# Antibody replacements against a Salinisphaera flagellar export chaperone

A cysteine at the very end of the chain marked the edge of an otherwise helical site on the target, a flagellar export chaperone from Salinisphaera. The binder was an antibody Fv. All structures and outcomes here were computed, and no binding was measured.

Target: MNEQQQDIVAGYAALLELNKKMIEIAVAGEWENLVEMKSEHLCQVETLMSIEYDVAVNDAFREAKRAVLIQIAATEQELRDRLQLRMDELSGAISQARSQRRVKKAYEKAAIC

Starting binder: VH: QVQLVESGGGLIQPGGSLRLSCAASGFSFRHYVMSWVRQAPGKGLEWVSVIGRRGNTVYADSVKGRFTISRDNSKNTLYLQMNSLRAEDTAVYYCAREPLFRHALAYWGQGTLVTVSS VL: QSALTQPPSASGSPGQSVTISCTGTSSNIGGNDYVSWYQQHPGKAPKLMIYEVSKRASGVPDRFSGSKSGNTASLTVSGLQAEDEADYYCSSLDSSLDGDVFGGGTKLTVL

Predicted complex (target, then binder):
């Protein structure tokens, strides 16, 4: 793989790390922190989908990417399942959520995409 | 291989203007977050500005309103427009690139010297 | 005055370990994991050594390690070698300044 292909595979590895961290945060019940991480997740997915149009593809690149994508798909499914369960819980507790909201302060540098 | 080459530094009087360029090669420029970092002679590093892949920008307070970061993705070039220059802006200016999604500066140019002096 | 406080110098003999501290606040090191360490040799651009507190950049030997506790980050260089003699800078994202901040640098001397 050339250097550009290696950067993209490392980018998929970073997305997998983010998914694992999001699962940890969800398990810990830190749902407000998860909202900020979801914005970063969207940025990474959009970037990876877009950058592949600019990069040469070969079998080594496809295979390295596929190995990571299998893990990404599994972690994204787990996240969807945990988020759905939380959404169901919130439907039953909306009034409590309104009175107890606490949001981690965001800053623009951390949100650069 | 990733290369970043700054240019446009030089000697300028206080109140003057200067535009720095950073020519990028060896990567798909338009998809990467790019930054400027400066270092006054004999001093430490100071972050100046960052520009995202979609063109959103953030500036250090010391340069807000005077400096403008921009990019031209068709030319693979990062810019820093510096206006109302002051003596304290004297520094080597580096352009730098993050790895995808890491919020750290893994790739640096060689720097270009800006001297602001009467 | 730098937003992050580092000792101005540190030293050790070849083969020893040296730890460089970097103390900030809850708005930076204490509040996020975007903590990095850079090495700079004279006349050269900085080189990323550690990112996200403890992750080594590509090609960085495992004798460089990073950690943090509370508002203090640490870079440890074990098995000191002559080429480790350089200036070392920590950095962190800072929520109150809405940007990156750097330490003042530490000059590491190998005796």
């Amino acid at each position: 793989m050339n250097e550009q292909q290696q950067d993209i595979v490392a980018g998929y590895a970073a997305l997998l790390e983010l998914n694992k961290k999001m699962i940890e945060i969800a398990v810990a019940g830190e749902w407000e922190n998860l909202v900020e991480m979801k914005s970063e997740h969207l940025c990474q997915v959009e970037t990876l989908m877009s950058i592949e149009y600019d990069v040469a593809v070969n079998d080594a690149f496809r295979e390295a990417k596929r190995a990571v994508l299998i893990q990404i798909a599994a972690t994204e499914q787990e996240l969807r399942d945990r988020l759905q369960l939380r959404m169901d819980e919130l439907s039953g507790a909306i009034s409590q959520a309104r009175s107890q909201r606490r949001v981690k302060k965001a800053y623009e540098k951390a949100a650069i995409c | 291989q990733v290369q970043l080459v700054e240019s446009g530094g030089g000697l300028i009087q206080p109140g003057g203007s200067l535009r720095l360029s950073c020519a990028a090669s060896g990567f798909s420029f338009r998809h990467y977050v790019m930054s400027w970092v400066r270092q006054a002679p004999g001093k430490g590093l100071e972050w100046v500005s960052v520009i995202g892949r979609r063109g959103n920008t953030v500036y250090a307070d010391s340069v807000k309103g005077r400096f403008t970061i921009s990019r031209d993705n068709s030319k693979n070039t990062l810019y820093l427009q510096m206006n109302s220059l002051r003596a304290e802006d004297t520094a080597v200016y580096y352009c730098a690139r993050e790895p995808l999604f890491r919020h750290a500066l893994a790739y640096w140019g060689q720097g270009t010297l800006v001297t602001v002096s009467s | 005055q730098s937003a992050l406080t580092q000792p101005p110098s540190a030293s050790g003999s070849p083969g020893q370990s040296v730890t460089i501290s970097c103390t900030g606040t809850s708005s930076n090191i204490g509040g996020n994991d975007y903590v990095s360490w850079y090495q700079q040799h004279p006349g050269k651009a900085p080189k990323l050594m550690i990112y996200e507190v403890s992750k080594r950049a590509s090609g960085v030997p495992d004798r460089f390690s990073g950690s943090k506790s509370g508002n203090t980050a640490s870079l440890t260089v074990s098995g000191l070698q002559a080429e480790d003699e350089a200036d070392y800078y920590c950095s962190s994202l800072d929520s109150s300044l809405d940007g990156d901040v750097f330490g003042g640098g530490t000059k590491l001397t190998v005796l």

Heavy- and light-chain residues carry the prefixes H: and L:, target residues carry none, and numbering is sequential along each chain. Each mutant was built on and compared with the reference, the best design so far.

## 1. H:H103L/L:G31Q/L:L93Y

In CDR-H3, H:H103 grazed K109 and A110. L:G31 had no steady partner, and L:L93 lay against Y107, K109 and A110. The replacements likely made the binder looser than the reference.

H:L103 met A106 and Y107, L:Q31 met K104, and L:Y93 moved to K105 and A106. These contacts may not have offset losses elsewhere, including the H:R30 salt bridge to D54.

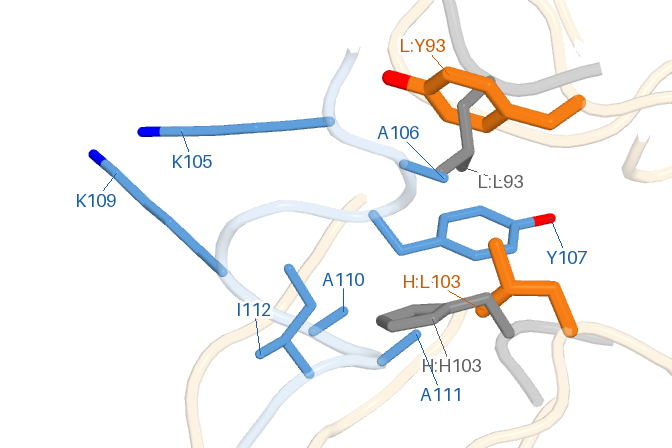
L:L93Y and H:H103L near A106, Y107 and K109, with old side chains gray, new ones orange and target residues blue. Dashes in these pictures mark polar contacts in a single prediction; a bond that most other predictions lack is treated as absent in the text.

## 2. H:F101W/L:D94M

H:F101 of CDR-H3 nestled among G11, A14, Q44, T47 and L48, while L:D94 brushed Y107. The predicted effect was strongly unfavorable for binding.

No reliable complex emerged. Glycine and alanine leave room on a helix for a ring, but tryptophan may have exceeded it; the methionine's share was unknown.

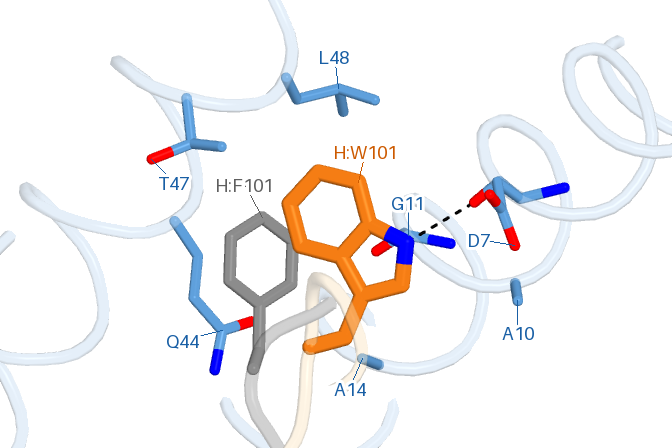
H:F101W among G11, A14, Q44, T47 and L48.

## 3. H:R53L/H:H103R

H:R53 of CDR-H2 hydrogen-bonded to T47 and, backbone to backbone, to C113. H:H103 grazed K109 and A110. With the reference as the baseline, predicted affinity stayed about level, and the mutant was not adopted.

H:L53 only skimmed I112, while H:R103 reached Y107 and H:L100 gained I51. The new packing perhaps balanced the lost hydrogen bonds.

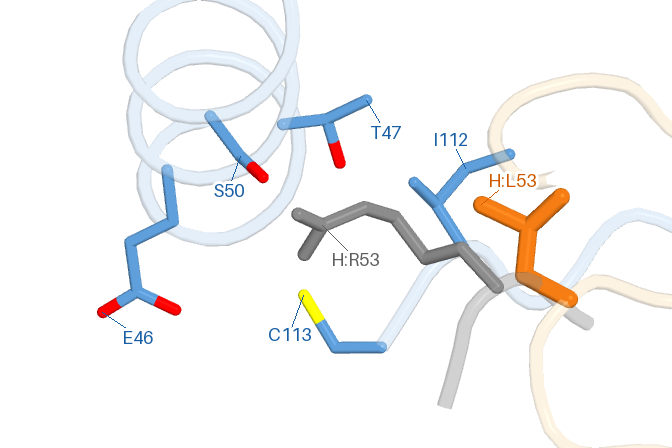
H:R53L beside T47, I112 and C113.

## 4. H:H31Y/H:R97N/H:F101T

H:H31 of CDR-H1 hydrogen-bonded to S50 and D54, H:R97 formed a salt bridge with D7, and H:F101 occupied the patch around G11. This mutant was likely a much looser binder.

Its placement was uncertain. Asparagine lacks the charge to pair with D7 and threonine covers far less surface than phenylalanine, so several anchors may have weakened together.

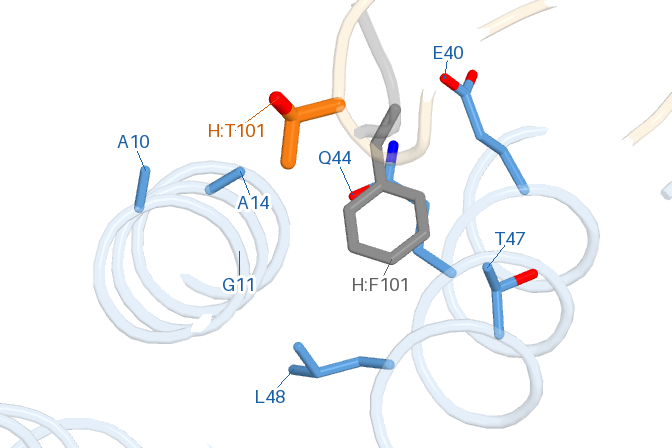
H:F101T facing G11, A14, T47 and L48.

## 5. H:S28T/H:R54D/H:R102S

H:S28 touched I51 and hydrogen-bonded to D54. H:R54 and H:R102 formed salt bridges with E46 and E17, respectively. The modelled effect on binding was very unfavorable.

The mutant could not be placed with confidence. Removing both arginines, and putting an acid where one had faced E46, probably suited this acidic surface poorly.

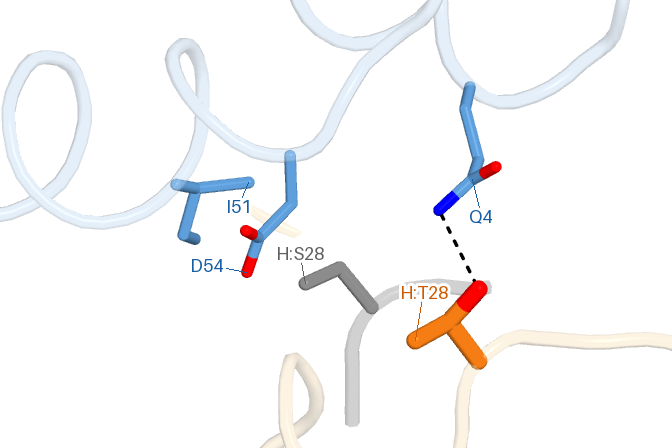
H:S28T near I51 and D54.

## 6. H:V58R/L:S95Y/L:G99Q

H:V58 rested against E108 and I112. In CDR-L3, L:S95 touched Y107 and L:G99 lightly met K109. Against the reference, predicted affinity fell sharply.

No dependable pose was found. Every replacement added bulk, which may have crowded the target's C-terminal helix.

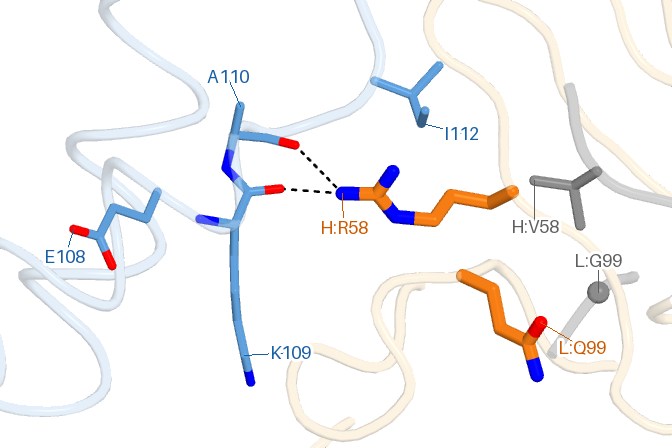
H:V58R and L:G99Q near E108, K109 and I112.

## 7. H:Y32F/H:P99L

H:Y32 of CDR-H1 hydrogen-bonded to D7 and touched I51; H:P99 of CDR-H3 had no steady contact. The pair likely made the binder tighter, and this mutant became the reference.

H:F32 lay against D7 without the hydrogen bond, and H:L99 still had no partner. H:L100 gained I51 as H:S28 lost it. Removing proline may have let the loop settle differently, but neither replacement was tested alone.

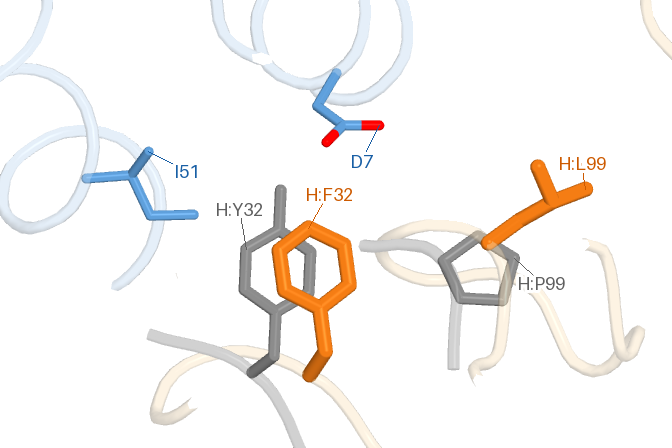
H:Y32F and H:P99L with D7 and I51.

## 8. H:L100I/H:H103R/L:L93Y

In the new reference, H:L100 touched G11 and I51, H:H103 had no steady partner, and L:L93 touched Y107. The predicted effect was favorable for binding, and all three were carried forward.

H:I100 covered A10 and G11, H:R103 lay against K109 despite their like charges, and L:Y93 made no steady contact. Isoleucine's branching may have suited these small helix residues. The other two replacements had appeared in mutants that brought no gain, so context may have mattered.

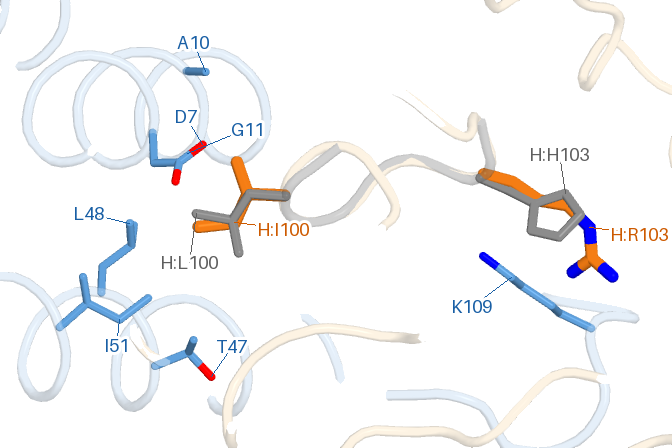
H:L100I and H:H103R near A10, G11 and K109.

## 9. H:F32R/H:I100K/H:R103D

H:F32 contacted D7 and I51, H:I100 covered A10 and G11, and H:R103 adjoined K109. Relative to the reference, computed affinity dropped steeply.

No trustworthy complex was obtained. Although the new charges looked complementary to D7 and K109, burying charged groups in place of hydrophobic ones was probably costly.

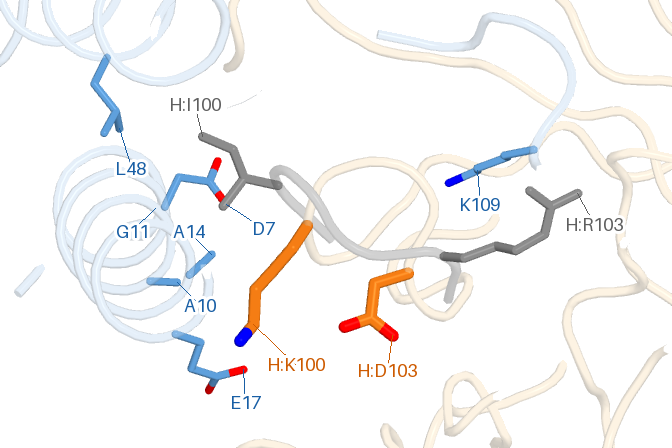
H:I100K and H:R103D, laid onto the reference pose, near A10, G11 and K109.

## 10. H:R103D/L:Y34S/L:D98S

H:R103 adjoined K109, L:Y34 of CDR-L1 brushed Y107, and L:D98 by now had no steady contact. The replacements likely made the binder far looser.

None of the new residues held the target, and the aspartate formed no salt bridge with K109. The pose shifted, H:V2 moving from E3 to Q4 and H:H31 losing its bond to S50. The shorter side chains may have withdrawn support from the C-terminal helix.

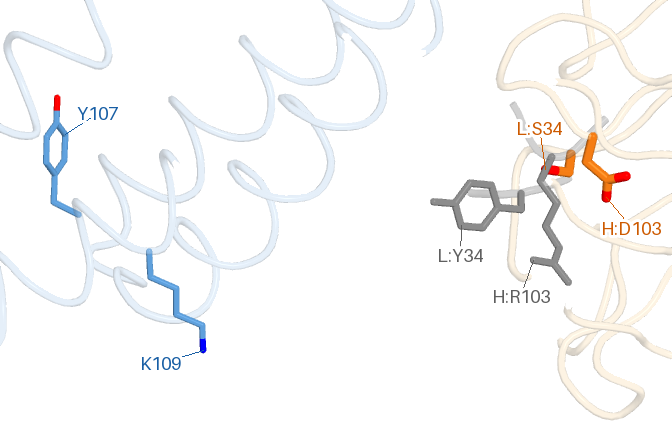
H:R103D and L:Y34S near Y107 and K109.

## 11. H:R53S/H:Y107N/L:K55Y

H:R53 touched C113, H:Y107 grazed E3, and L:K55 of CDR-L2 formed a salt bridge with E17. The expected effect on binding was strongly unfavorable.

H:S53 lost contact, H:N107 still grazed E3, and L:Y55 only skimmed E17. H:I100 also left G11. Losing the salt bridge plausibly hurt, especially with the acidic L:E52 close to E17.

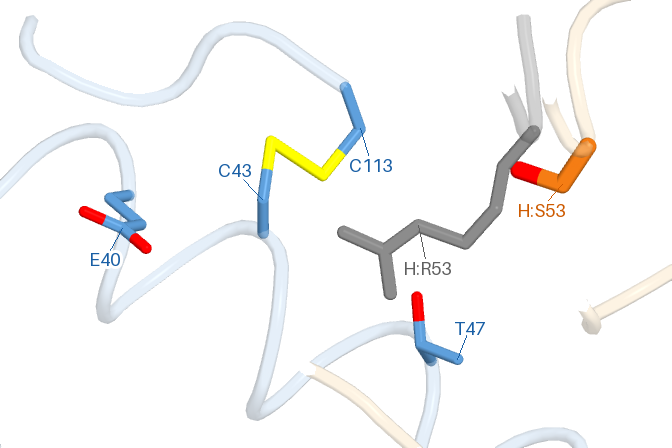
H:R53S near T47 and C113.

## 12. H:H31D/H:R97T/L:Y93D

H:H31 touched T47 and I51 and hydrogen-bonded to S50, H:R97 paired with D7, and L:Y93 had no steady partner. With the reference as the baseline, predicted affinity was much lower.

The binding mode was unresolved. Removing the charge partner of D7 while adding acids probably disfavored an already acidic site.

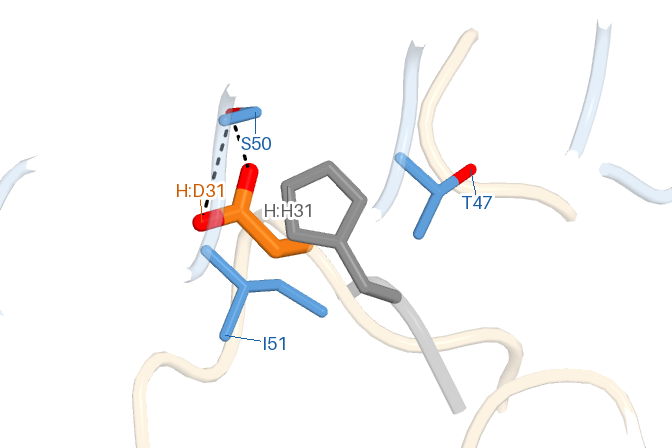
H:H31D beside T47, S50 and I51.

## 13. H:V50F/H:R97I

H:V50 of CDR-H2 lightly touched I112, and H:R97 bridged to D7. This mutant likely bound far more loosely than the reference.

It had no reliable placement. Isoleucine, like asparagine and threonine before it, could not pair with D7, though the larger ring at H:50 may also have interfered.

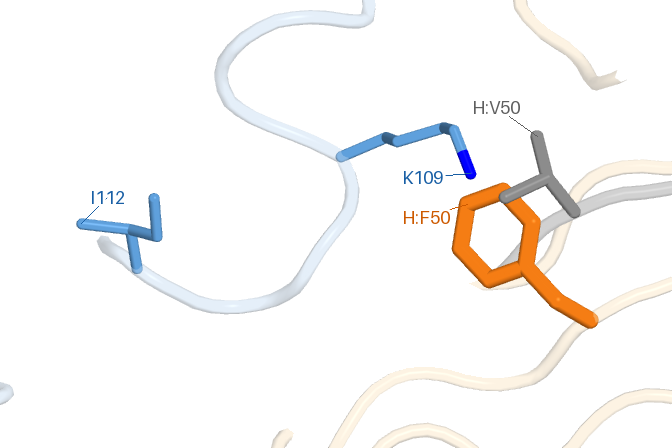
H:V50F near K109 and I112.

## 14. H:F29V/H:R53L/L:D98K

H:R53 touched C113, while H:F29 and L:D98 had no steady contacts. The modelled effect was favorable for binding, and the mutant became the reference.

The pose shifted, with H:L53 skimming C43, T47, I112 and C113, and H:N56 gaining a hydrogen bond to the I112 backbone. H:H31 lost T47, and neither H:V29 nor L:K98 held the target. The contacts did not clearly explain the gain, and H:R53L had earlier been part of a neutral mutant.

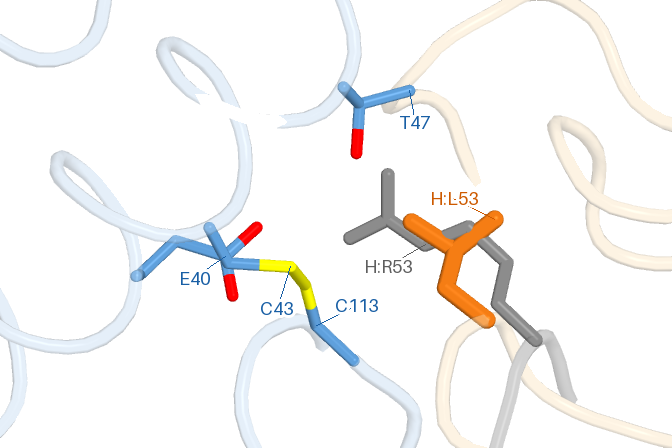
H:R53L near C43, T47 and C113.

## 15. H:F32L/H:I100F/H:F101L

H:F32 lay against D7 and I51, H:I100 against A10 and G11, and H:F101 among G11, A14, Q44, T47 and L48. Compared with the reference, predicted affinity fell greatly.

No credible pose resulted. All three positions stayed hydrophobic, suggesting that shape mattered as well as hydrophobicity.

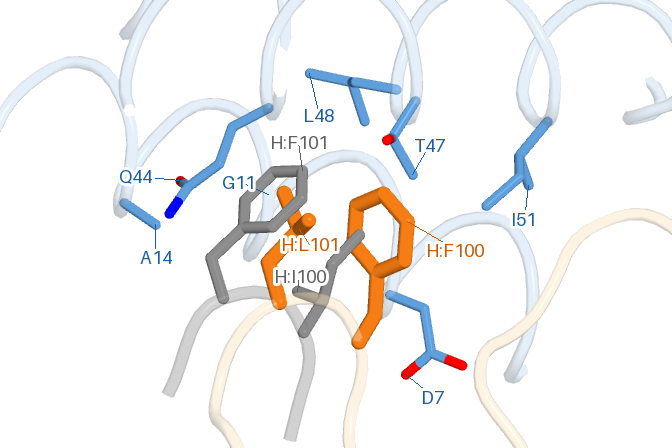
H:I100F and H:F101L near G11, A14, T47 and L48.

## The best design and what the target favored

Mutant 14 was the best overall, with a confidently modelled interface and predicted binding far better than at the start. It carried H:F29V/H:Y32F/H:R53L/H:P99L/H:L100I/H:H103R/L:L93Y/L:D98K.

Final binder: VH: QVQLVESGGGLIQPGGSLRLSCAASGFSVRHFVMSWVRQAPGKGLEWVSVIGLRGNTVYADSVKGRFTISRDNSKNTLYLQMNSLRAEDTAVYYCARELIFRRALAYWGQGTLVTVSS VL: QSALTQPPSASGSPGQSVTISCTGTSSNIGGNDYVSWYQQHPGKAPKLMIYEVSKRASGVPDRFSGSKSGNTASLTVSGLQAEDEADYYCSSYDSSLKGDVFGGGTKLTVL

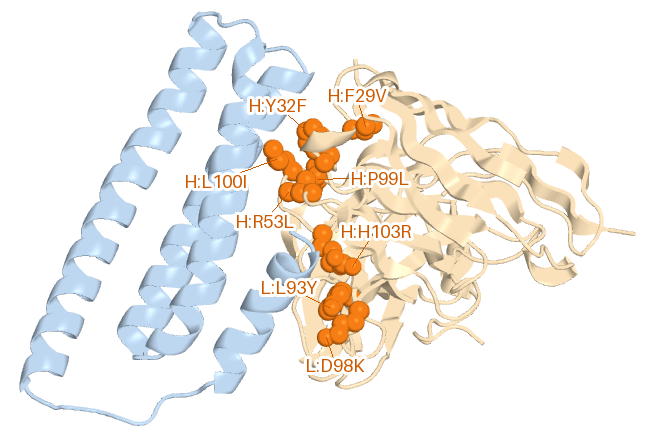
The final complex, with the target pale blue, the binder pale orange and side chains that differ from the start as orange spheres.

The predictions favored a closely fitted hydrophobic center: phenylalanine at H:101 among G11, A14, Q44, T47 and L48, isoleucine at H:100 over A10 and G11, and phenylalanine at H:32 against D7 and I51. Around it, they favored positive partners for the target's acids: H:R97 for D7, H:R54 for E46, and H:R102 and L:K55 for E17. H:H31 supplied a hydrogen bond to S50.

Near the target's C terminus, the favored design placed H:V33 and H:R103 against I112, hydrogen-bonded H:N56 and H:R54 to the terminal backbone, and set L:N32, L:Y34 and L:Y93 against E108.

Since replacements always came in groups, the cautions apply to combinations. The predictions disfavored those that resized H:F101, put charges in the hydrophobic center, removed the basic partners of D7, E17 or E46, placed aspartate at H:103, or added bulk at H:50 or H:58.